Shaping a nanobody for an acidic helical surface

How can a binder get a grip on a surface crowded with carboxylates? Aspartate and glutamate side chains are well served by water, and a protein that covers them has to offer something in return, such as a positive charge or a well-placed hydrogen bond. That was the problem posed by our target, a GAK system XXXCH domain-containing protein from Desulfonatronovibrio, or possibly one domain of it. The site was mostly helical, with a few nonpolar and basic side chains among the acids.

The target sequence: MDFKTLKSELEKVYANISQQIDNNSMPEVQSLQEFTRLSRMMPMLAEDEWIGEAEDFAHLATQLLQAAKKNDFKTVVQLADSLDDAQRFCHKTFR

The starting nanobody: DVQLVESGGGLVQPGGSLRLSCAASESPVEYHSFAWYRQGPGEQRELVAVIFILGTTRYADSVKGRFTISRDNAKNMVYLLMSNLRPEDTAVYYCNRRNRDPWGQGTQVTVSS

A model of the two together, with the target as the first chain:
């Protein structure tokens, strides 16, 4: 899977997750597992200049899944805010 | 929305040191990467240092070896320790979540004899 394809798949999966959070609903664990799986591929494709951003993104995805498993919606919202920042920065910088 | 408040600036002689602080109010600093930026007189805002969520740091070449970015999750603070300051380090320094609006007021650092 190349980076452009990975980015497209991540955006699709995250859009559904983000919509659930915006509607004050806990995202489904299965959706978060897929998001985490895809997010962990980003560091494997990263070049040196953005490996730090890729590792942060994968870490945030993992924490989001763990917060959802604990039914900790407050932390889910906070982590989604950070993922929105990370996604906006990467989309803007590393097209 | 996260509000970031910069402090710790001042007037210092060349070769001196300062520690800048960035207080976050509504979100744990451990969930975000942070950067310090600076803007000198008549200049564009430039990136100085980055701290990633996992703790890796990056620095502009002009400050490597002299500046240290750090974070204290318990205090919800981000810091910039500046050592061996030079007149060209004179600027308003800003803390930010990686080029995200809105920006704080910043804190002025002036390095002058």
């Amino acid at each position: 899977m190349d980076f452009k394809t990975l980015k497209s798949e991540l955006e699709k999966v995250y859009a559904n997750i983000s919509q659930q959070i915006d509607n004050n609903s806990m995202p489904e664990v299965q959706s978060l597992q897929e998001f985490t799986r895809l997010s962990r591929m980003m560091p494997m494709l990263a070049e040196d200049e953005w490996i730090g951003e890729a590792e942060d993104f994968a870490h945030l995805a993992t924490q989001l899944l763990q917060a959802a498993k604990k039914n900790d919606f407050k932390t889910v919202v906070q982590l989604a805010d950070s993922l929105d920042d990370a996604q906006r920065f990467c989309h803007k910088t590393f097209r | 929305d996260v509000q970031l408040v910069e402090s710790g600036g001042g007037l210092v002689q060349p070769g001196g040191s300062l520690r800048l602080s960035c207080a976050a109010s509504e979100s744990p600093v451990e969930y975000h990467s942070f950067a310090w930026y600076r803007q000198g007189p008549g200049e564009q805002r430039e990136l100085v240092a980055v701290i990633f969520i996992l703790g890796t740091t990056r620095y502009a070449d002009s400050v490597k070896g002299r500046f240290t970015i750090s974070r204290d999750n318990a205090k919800n603070m981000v810091y910039l320790l500046m050592s061996n300051l030079r007149p060209e380090d004179t600027a308003v320094y800003y803390c930010n979540r990686r080029n995200r609006d809105p920006w704080g007021q910043g804190t002025q650092v002036t390095v002058s004899s």

All structures and changes in binding described here came from computation, with nothing measured at the bench. Residues are numbered sequentially along each chain, without an antibody numbering scheme.

In the starting model, the binder's CDR1 lay against target Q78, L79 and S82, while CDR2 covered the stretch from G52 to L60. The binder's R58 and R98 formed salt bridges with target E53, and its R97 and R100 with D81 and D85. A script chose the swaps, and each design was compared with its parent sequence, the best one up to that point.

1. L54Y, in CDR2, made the nanobody far less likely to bind, by the model. The binder's leucine had rested against target E55 and H59, with its backbone hydrogen-bonded to D56. The tyrosine variant could not be placed reliably on the target, so its contacts were unknown. A large, rigid ring may have been too much to fit there while keeping the backbone near D56.

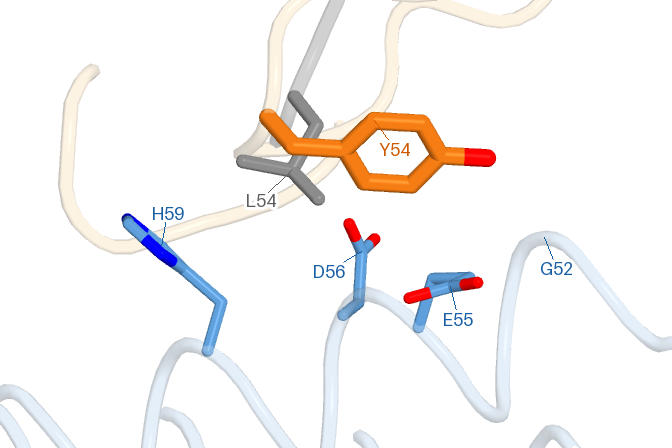
The L54Y swap beside target G52, E55, D56 and H59, with the old side chain in gray, the new one in orange and target residues in blue. In every panel, a dashed line is a polar contact in that particular model; some don't hold up in repeat predictions, and the text doesn't count them.

2. With I53G, also in CDR2, the predicted chance of binding fell sharply. The binder's isoleucine had made a backbone hydrogen bond to target D56 and nestled against D56 and L60. No dependable complex emerged for the variant. Glycine removes the side chain and loosens the backbone, so it plausibly cost both the nonpolar contact with L60 and the shape of the loop.

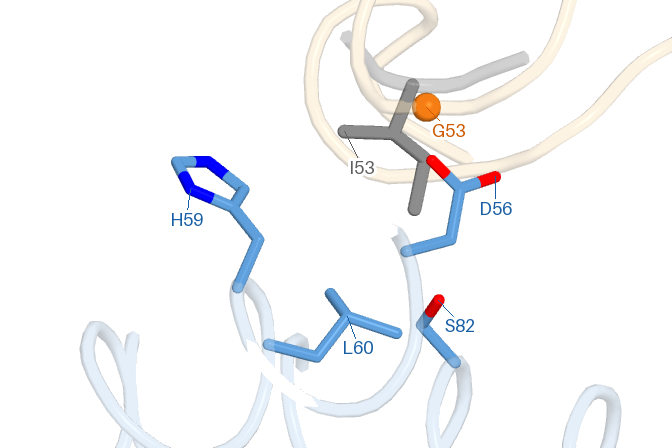
The I53G variant laid onto the earlier design's pose, with target D56, H59, L60 and S82.

3. H32R, in CDR1, was less likely to bind according to the model. The histidine had touched target S82 and hydrogen-bonded to it, whereas the arginine design had no well-defined position on the target. With target D81 and D85 close by, a positive charge might have seemed attractive, but a long, flexible side chain was apparently a poor substitute for the ring.

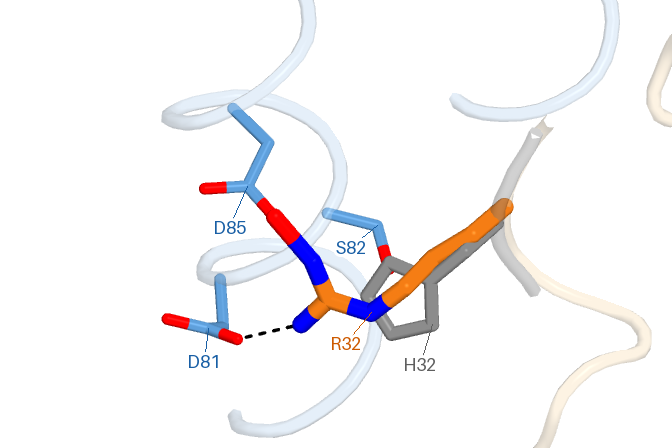
Position 32 in the H32R swap, with target D81, S82 and D85.

4. The model also lowered the odds of binding for F52H. This CDR2 phenylalanine had lain across target G52, E53 and D56, where the glycine's lack of a side chain lets a flat ring come close to the helix. Histidine is smaller and more polar and may have covered that patch less well, although the variant's placement was too uncertain to tell.

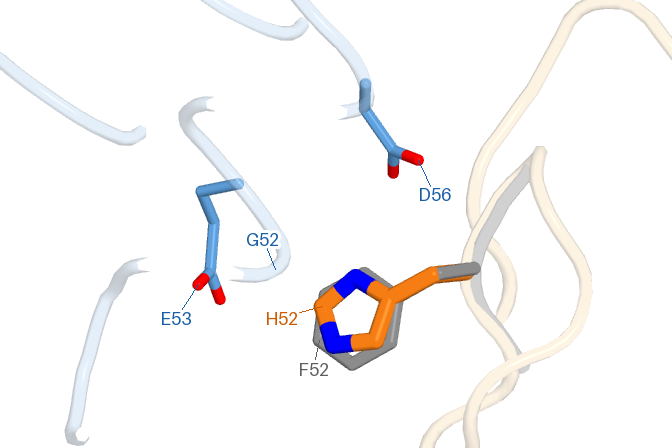
The F52H swap near target G52, E53 and D56.

5. P28H/F52A left the nanobody less likely to bind, by the model, and without a trustworthy bound structure. The CDR1 proline had touched target Q78, and alanine stripped away the ring that had covered G52, E53 and D56. Losing that ring was a reasonable suspect, but the two swaps could not be separated.

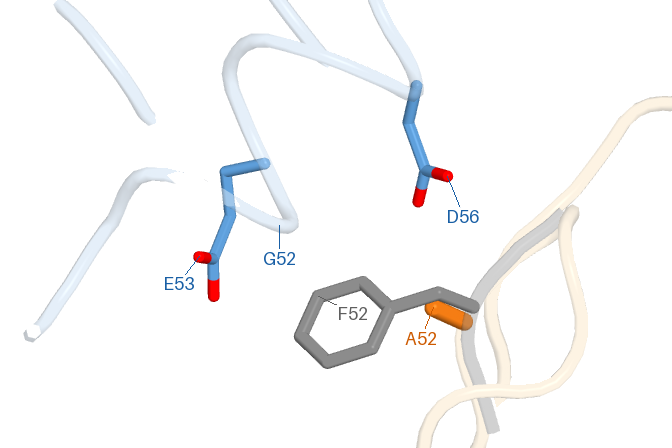
The F52A swap from this pair, with target G52, E53 and D56.

6. For Y31E, in CDR1, binding became much less likely in the model. The tyrosine had leaned on target Q78 and L79, and its backbone had hydrogen-bonded to S82. The prediction did not settle on a complex for the glutamate. A carboxylate was probably unwelcome beside a leucine and on a surface already rich in negative charge.

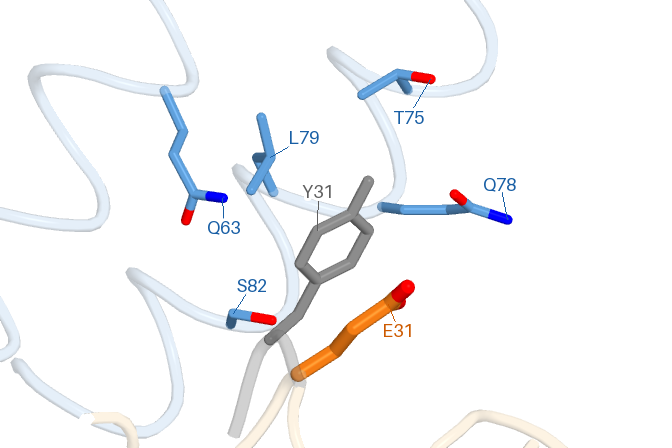
The Y31E swap among target Q63, T75, Q78, L79 and S82.

7. Y31T/R98Q was about as likely to bind as the parent sequence, by the model. The binder's T31 kept the backbone bond to target S82 but gave up the contacts with Q78 and L79. In CDR3, Q98 still touched target F89 but lost the salt bridge to E53. Elsewhere, the binder's H32 gained a hydrogen bond to D81 and its R58 lost one to the D48 backbone. Neither the ring at 31 nor the charge at 98 seemed indispensable, though the changes could have offset each other. The starting sequence remained the parent.

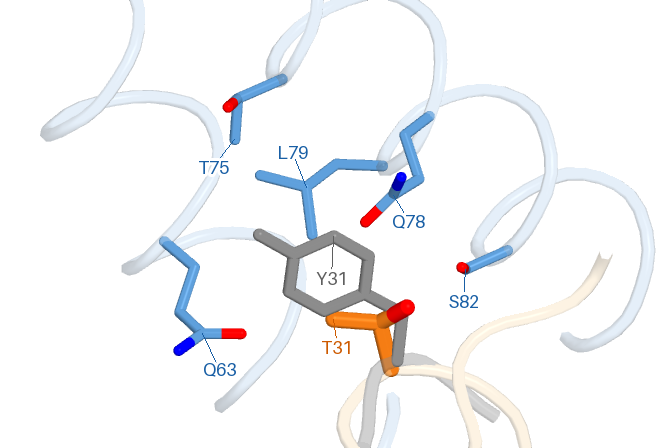
The Y31T swap from this pair, with target Q63, T75, Q78, L79 and S82.

8. R98Y raised the modelled likelihood of binding. The arginine had formed a salt bridge with target E53 and touched F89, while the tyrosine lay against E53 and hydrogen-bonded to it. The binder's N99 took up contact with F89, and its R58 lost the bond to the D48 backbone. Since R58 still paired with E53, a ring offering both surface and a hydrogen bond may have been more useful than a second positive charge. This design became the parent sequence.

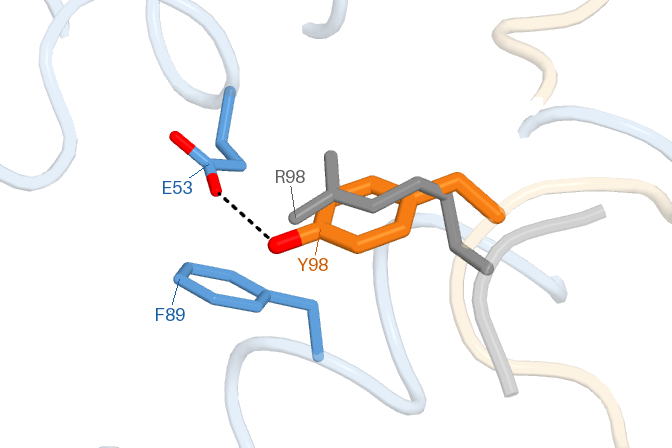
The R98Y swap beside target E53 and F89.

9. R58Y, in CDR2, was far less likely to bind, the model found. The arginine had formed a salt bridge with target E53 and a hydrogen bond to the E49 backbone, and the tyrosine made no lasting contact at all. The binder's Y98 also left E53 for F89, while its H32 lost the bond to S82 and engaged D81 and D85. R58 thus appeared to anchor this end of the interface, and the same substitution that had helped at 98 removed the remaining charged partner of E53.

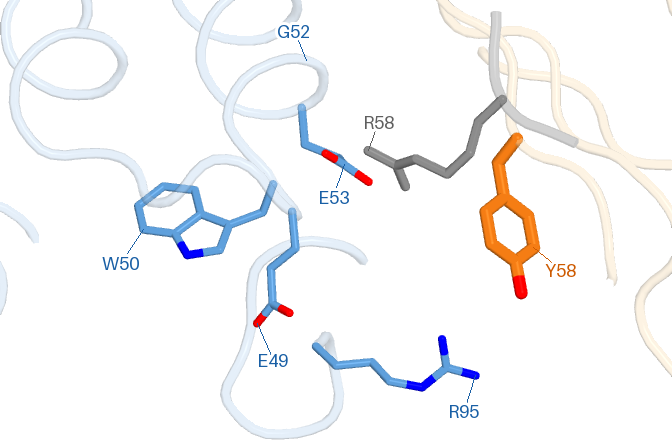
The R58Y swap with target E49, W50, G52, E53 and R95.

10. With H32Y, the model judged binding more likely. Where the histidine had engaged only target S82, the tyrosine hydrogen-bonded to Q78 and D81 and lay against all three. A longer ring tipped with a hydroxyl seemed to span this part of the helix well, supplying a flat surface that arginine had lacked. H32Y joined R98Y in the parent sequence.

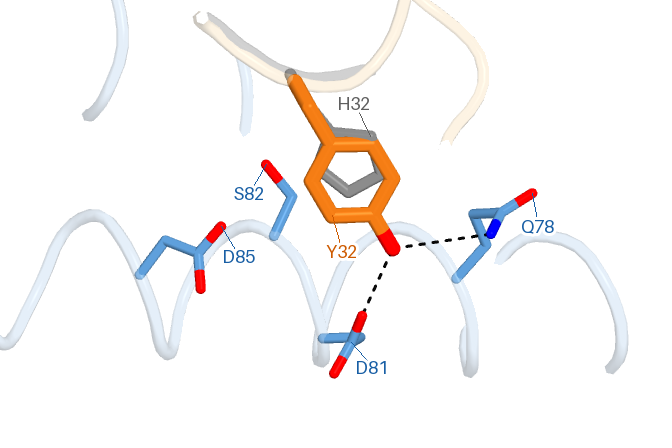
The H32Y swap against target Q78, D81, S82 and D85.

11. L54T left the predicted chance of binding essentially unchanged. Threonine preserved the leucine's contacts with target E55 and H59 and the backbone bond to D56, and the binder's I53 gained a contact with H59. Set beside L54Y, this suggested that the position accepted a modest side chain, polar or not, more readily than a bulky ring. The swap was not kept from this design.

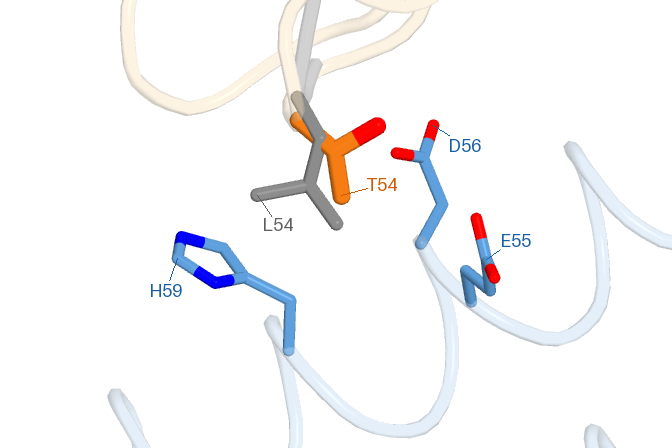
The L54T swap near target E55, D56 and H59.

12. S33A/L54T was more likely to bind, by the model. T54 again reproduced the leucine's contacts, and CDR1 position 33 only grazed target D56, whether as serine or alanine. The binder's Y32 gained contact with D85, while it and P28 no longer rested on Q78, though the Y32 hydrogen bond to Q78 survived. Because L54T alone had been neutral, the gain pointed to S33A, at least in this combination. The contacts did not clearly explain it. Both swaps entered the parent sequence.

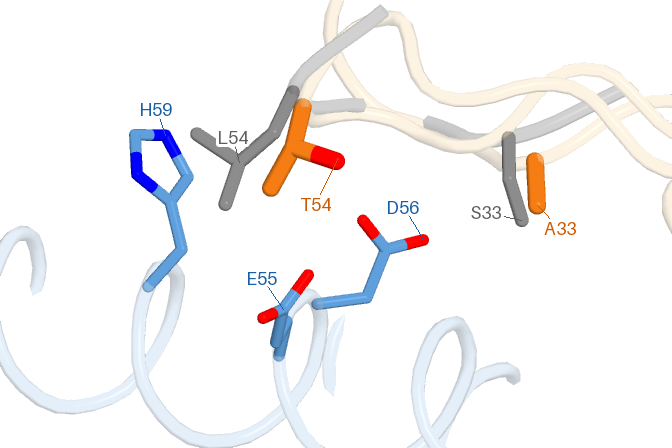
The L54T and S33A swaps, with target E55, D56 and H59.

13. N99D, in CDR3, reduced the computed likelihood of binding. In this parent the asparagine touched target R88, and the aspartate exchanged that contact for a salt bridge with K92. The binder's Y32 lost touch with D85, although P28, I53 and Y98 picked up contacts with Q78, H59 and F89, respectively. The new ion pair perhaps failed to repay the cost of bringing another negative charge to an acidic surface.

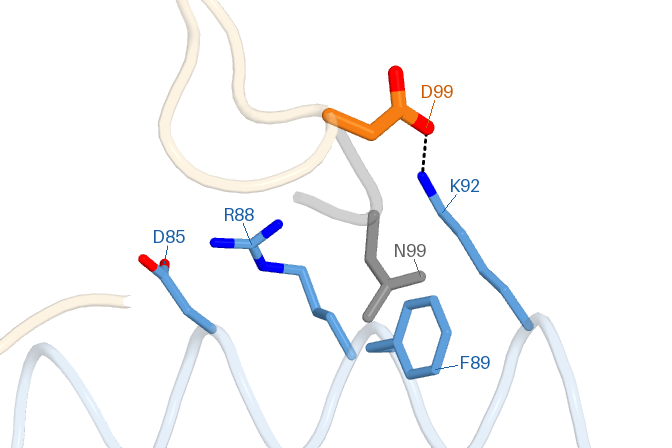
The N99D swap among target D85, R88, F89 and K92.

14. For T56S, in CDR2, binding was neither more nor less likely to any clear degree, by the model. The threonine had only brushed target E55, and the serine made no consistent contact. Removing a methyl group at the edge of the interface seemed to matter little, and the parent sequence stayed as it was.

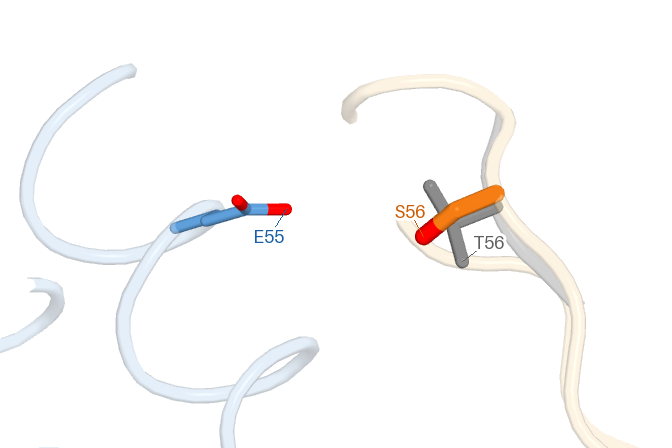
The T56S swap beside target E55.

15. F52H, now made on the updated parent sequence, again came out less likely to bind in the model. This time the histidine could be placed: it covered target G52, E53 and D56, as phenylalanine had, and added a hydrogen bond to D56. However, the binder's Y32 lost its bond to Q78 and its contact with D85, and R58 lost its bond to the E49 backbone. New contacts from P28, Y31 and I53 evidently did not compensate. The polar ring may have shifted the way the whole nanobody sat.

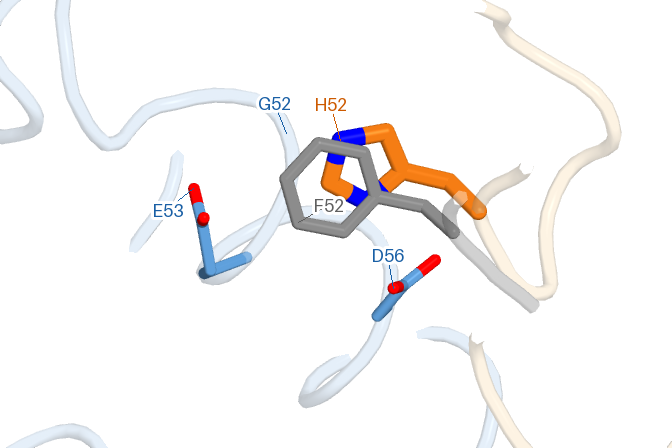
The F52H swap in the updated parent, with target G52, E53 and D56.

16. By the model, Y32T/F52Y was less likely to bind. The binder's T32 merely skimmed target S82, giving up the tyrosine's bonds to Q78 and D81 and its contact with D85. Y52 kept the phenylalanine's contacts and added a hydrogen bond to E53, but the binder's Y98 lost its own bond to that residue. R58 also lost the E49 backbone and T54 lost H59, while P28, Y31 and I53 gained contacts. A shortened side chain at 32 and competition for E53 were both plausible causes, and this design could not distinguish them.

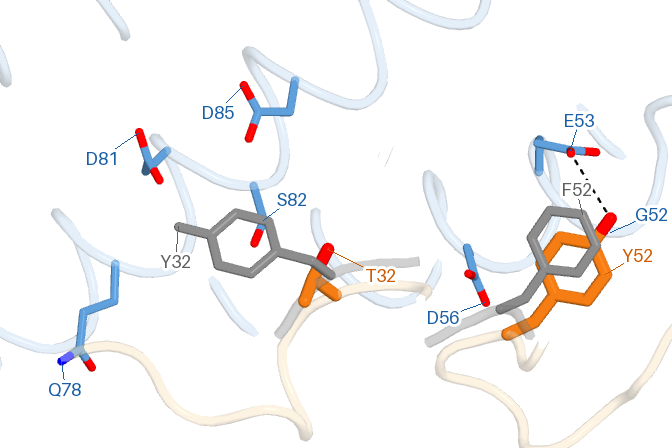
The F52Y and Y32T swaps, with target G52, E53, D56, Q78, D81, S82 and D85.

The best design overall was design 12, carrying H32Y/S33A/L54T/R98Y. The model placed it confidently on the target and found it far more likely to bind than the starting nanobody.

Its sequence: DVQLVESGGGLVQPGGSLRLSCAASESPVEYYAFAWYRQGPGEQRELVAVIFITGTTRYADSVKGRFTISRDNAKNMVYLLMSNLRPEDTAVYYCNRYNRDPWGQGTQVTVSS

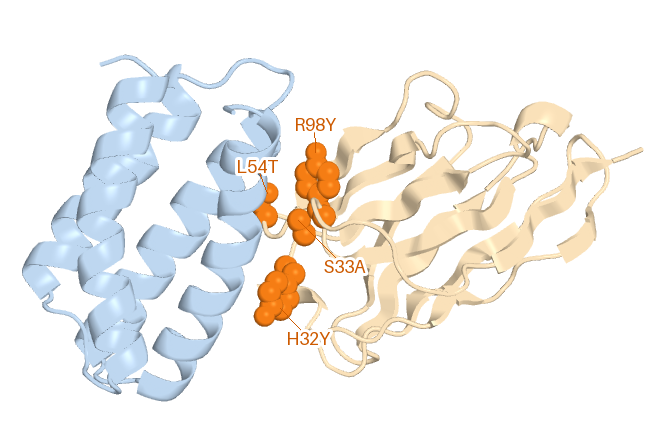
The whole final complex, with the target in pale blue, the binder in pale orange and the side chains that differ from the start as orange spheres.

So what did this target want from a binder? The predictions favored positive charge in particular places: arginine at binder position 58, paired with target E53 and the E49 backbone. R97 and R100 supplied further salt bridges along the D81 and D85 patch, though neither was varied. At binder positions 32 and 98, tyrosine was preferred to arginine, its ring and hydroxyl serving target Q78 to D85 in the first case and E53 in the second.

In CDR2, the predictions favored phenylalanine at 52 over target G52, isoleucine at 53 against L60, and a modest side chain such as threonine or leucine at 54, with the backbones of 53 and 54 bonded to D56. Binder position 31 held a backbone bond to target S82 with either tyrosine or threonine, and alanine at 33 was favored alongside T54. The predictions argued against acids at binder positions 31 and 99, histidine at 52, glycine at 53 and tyrosine at 54 or 58. On this surface, an extra salt bridge or hydrogen bond did not by itself make a design more likely to bind in the model.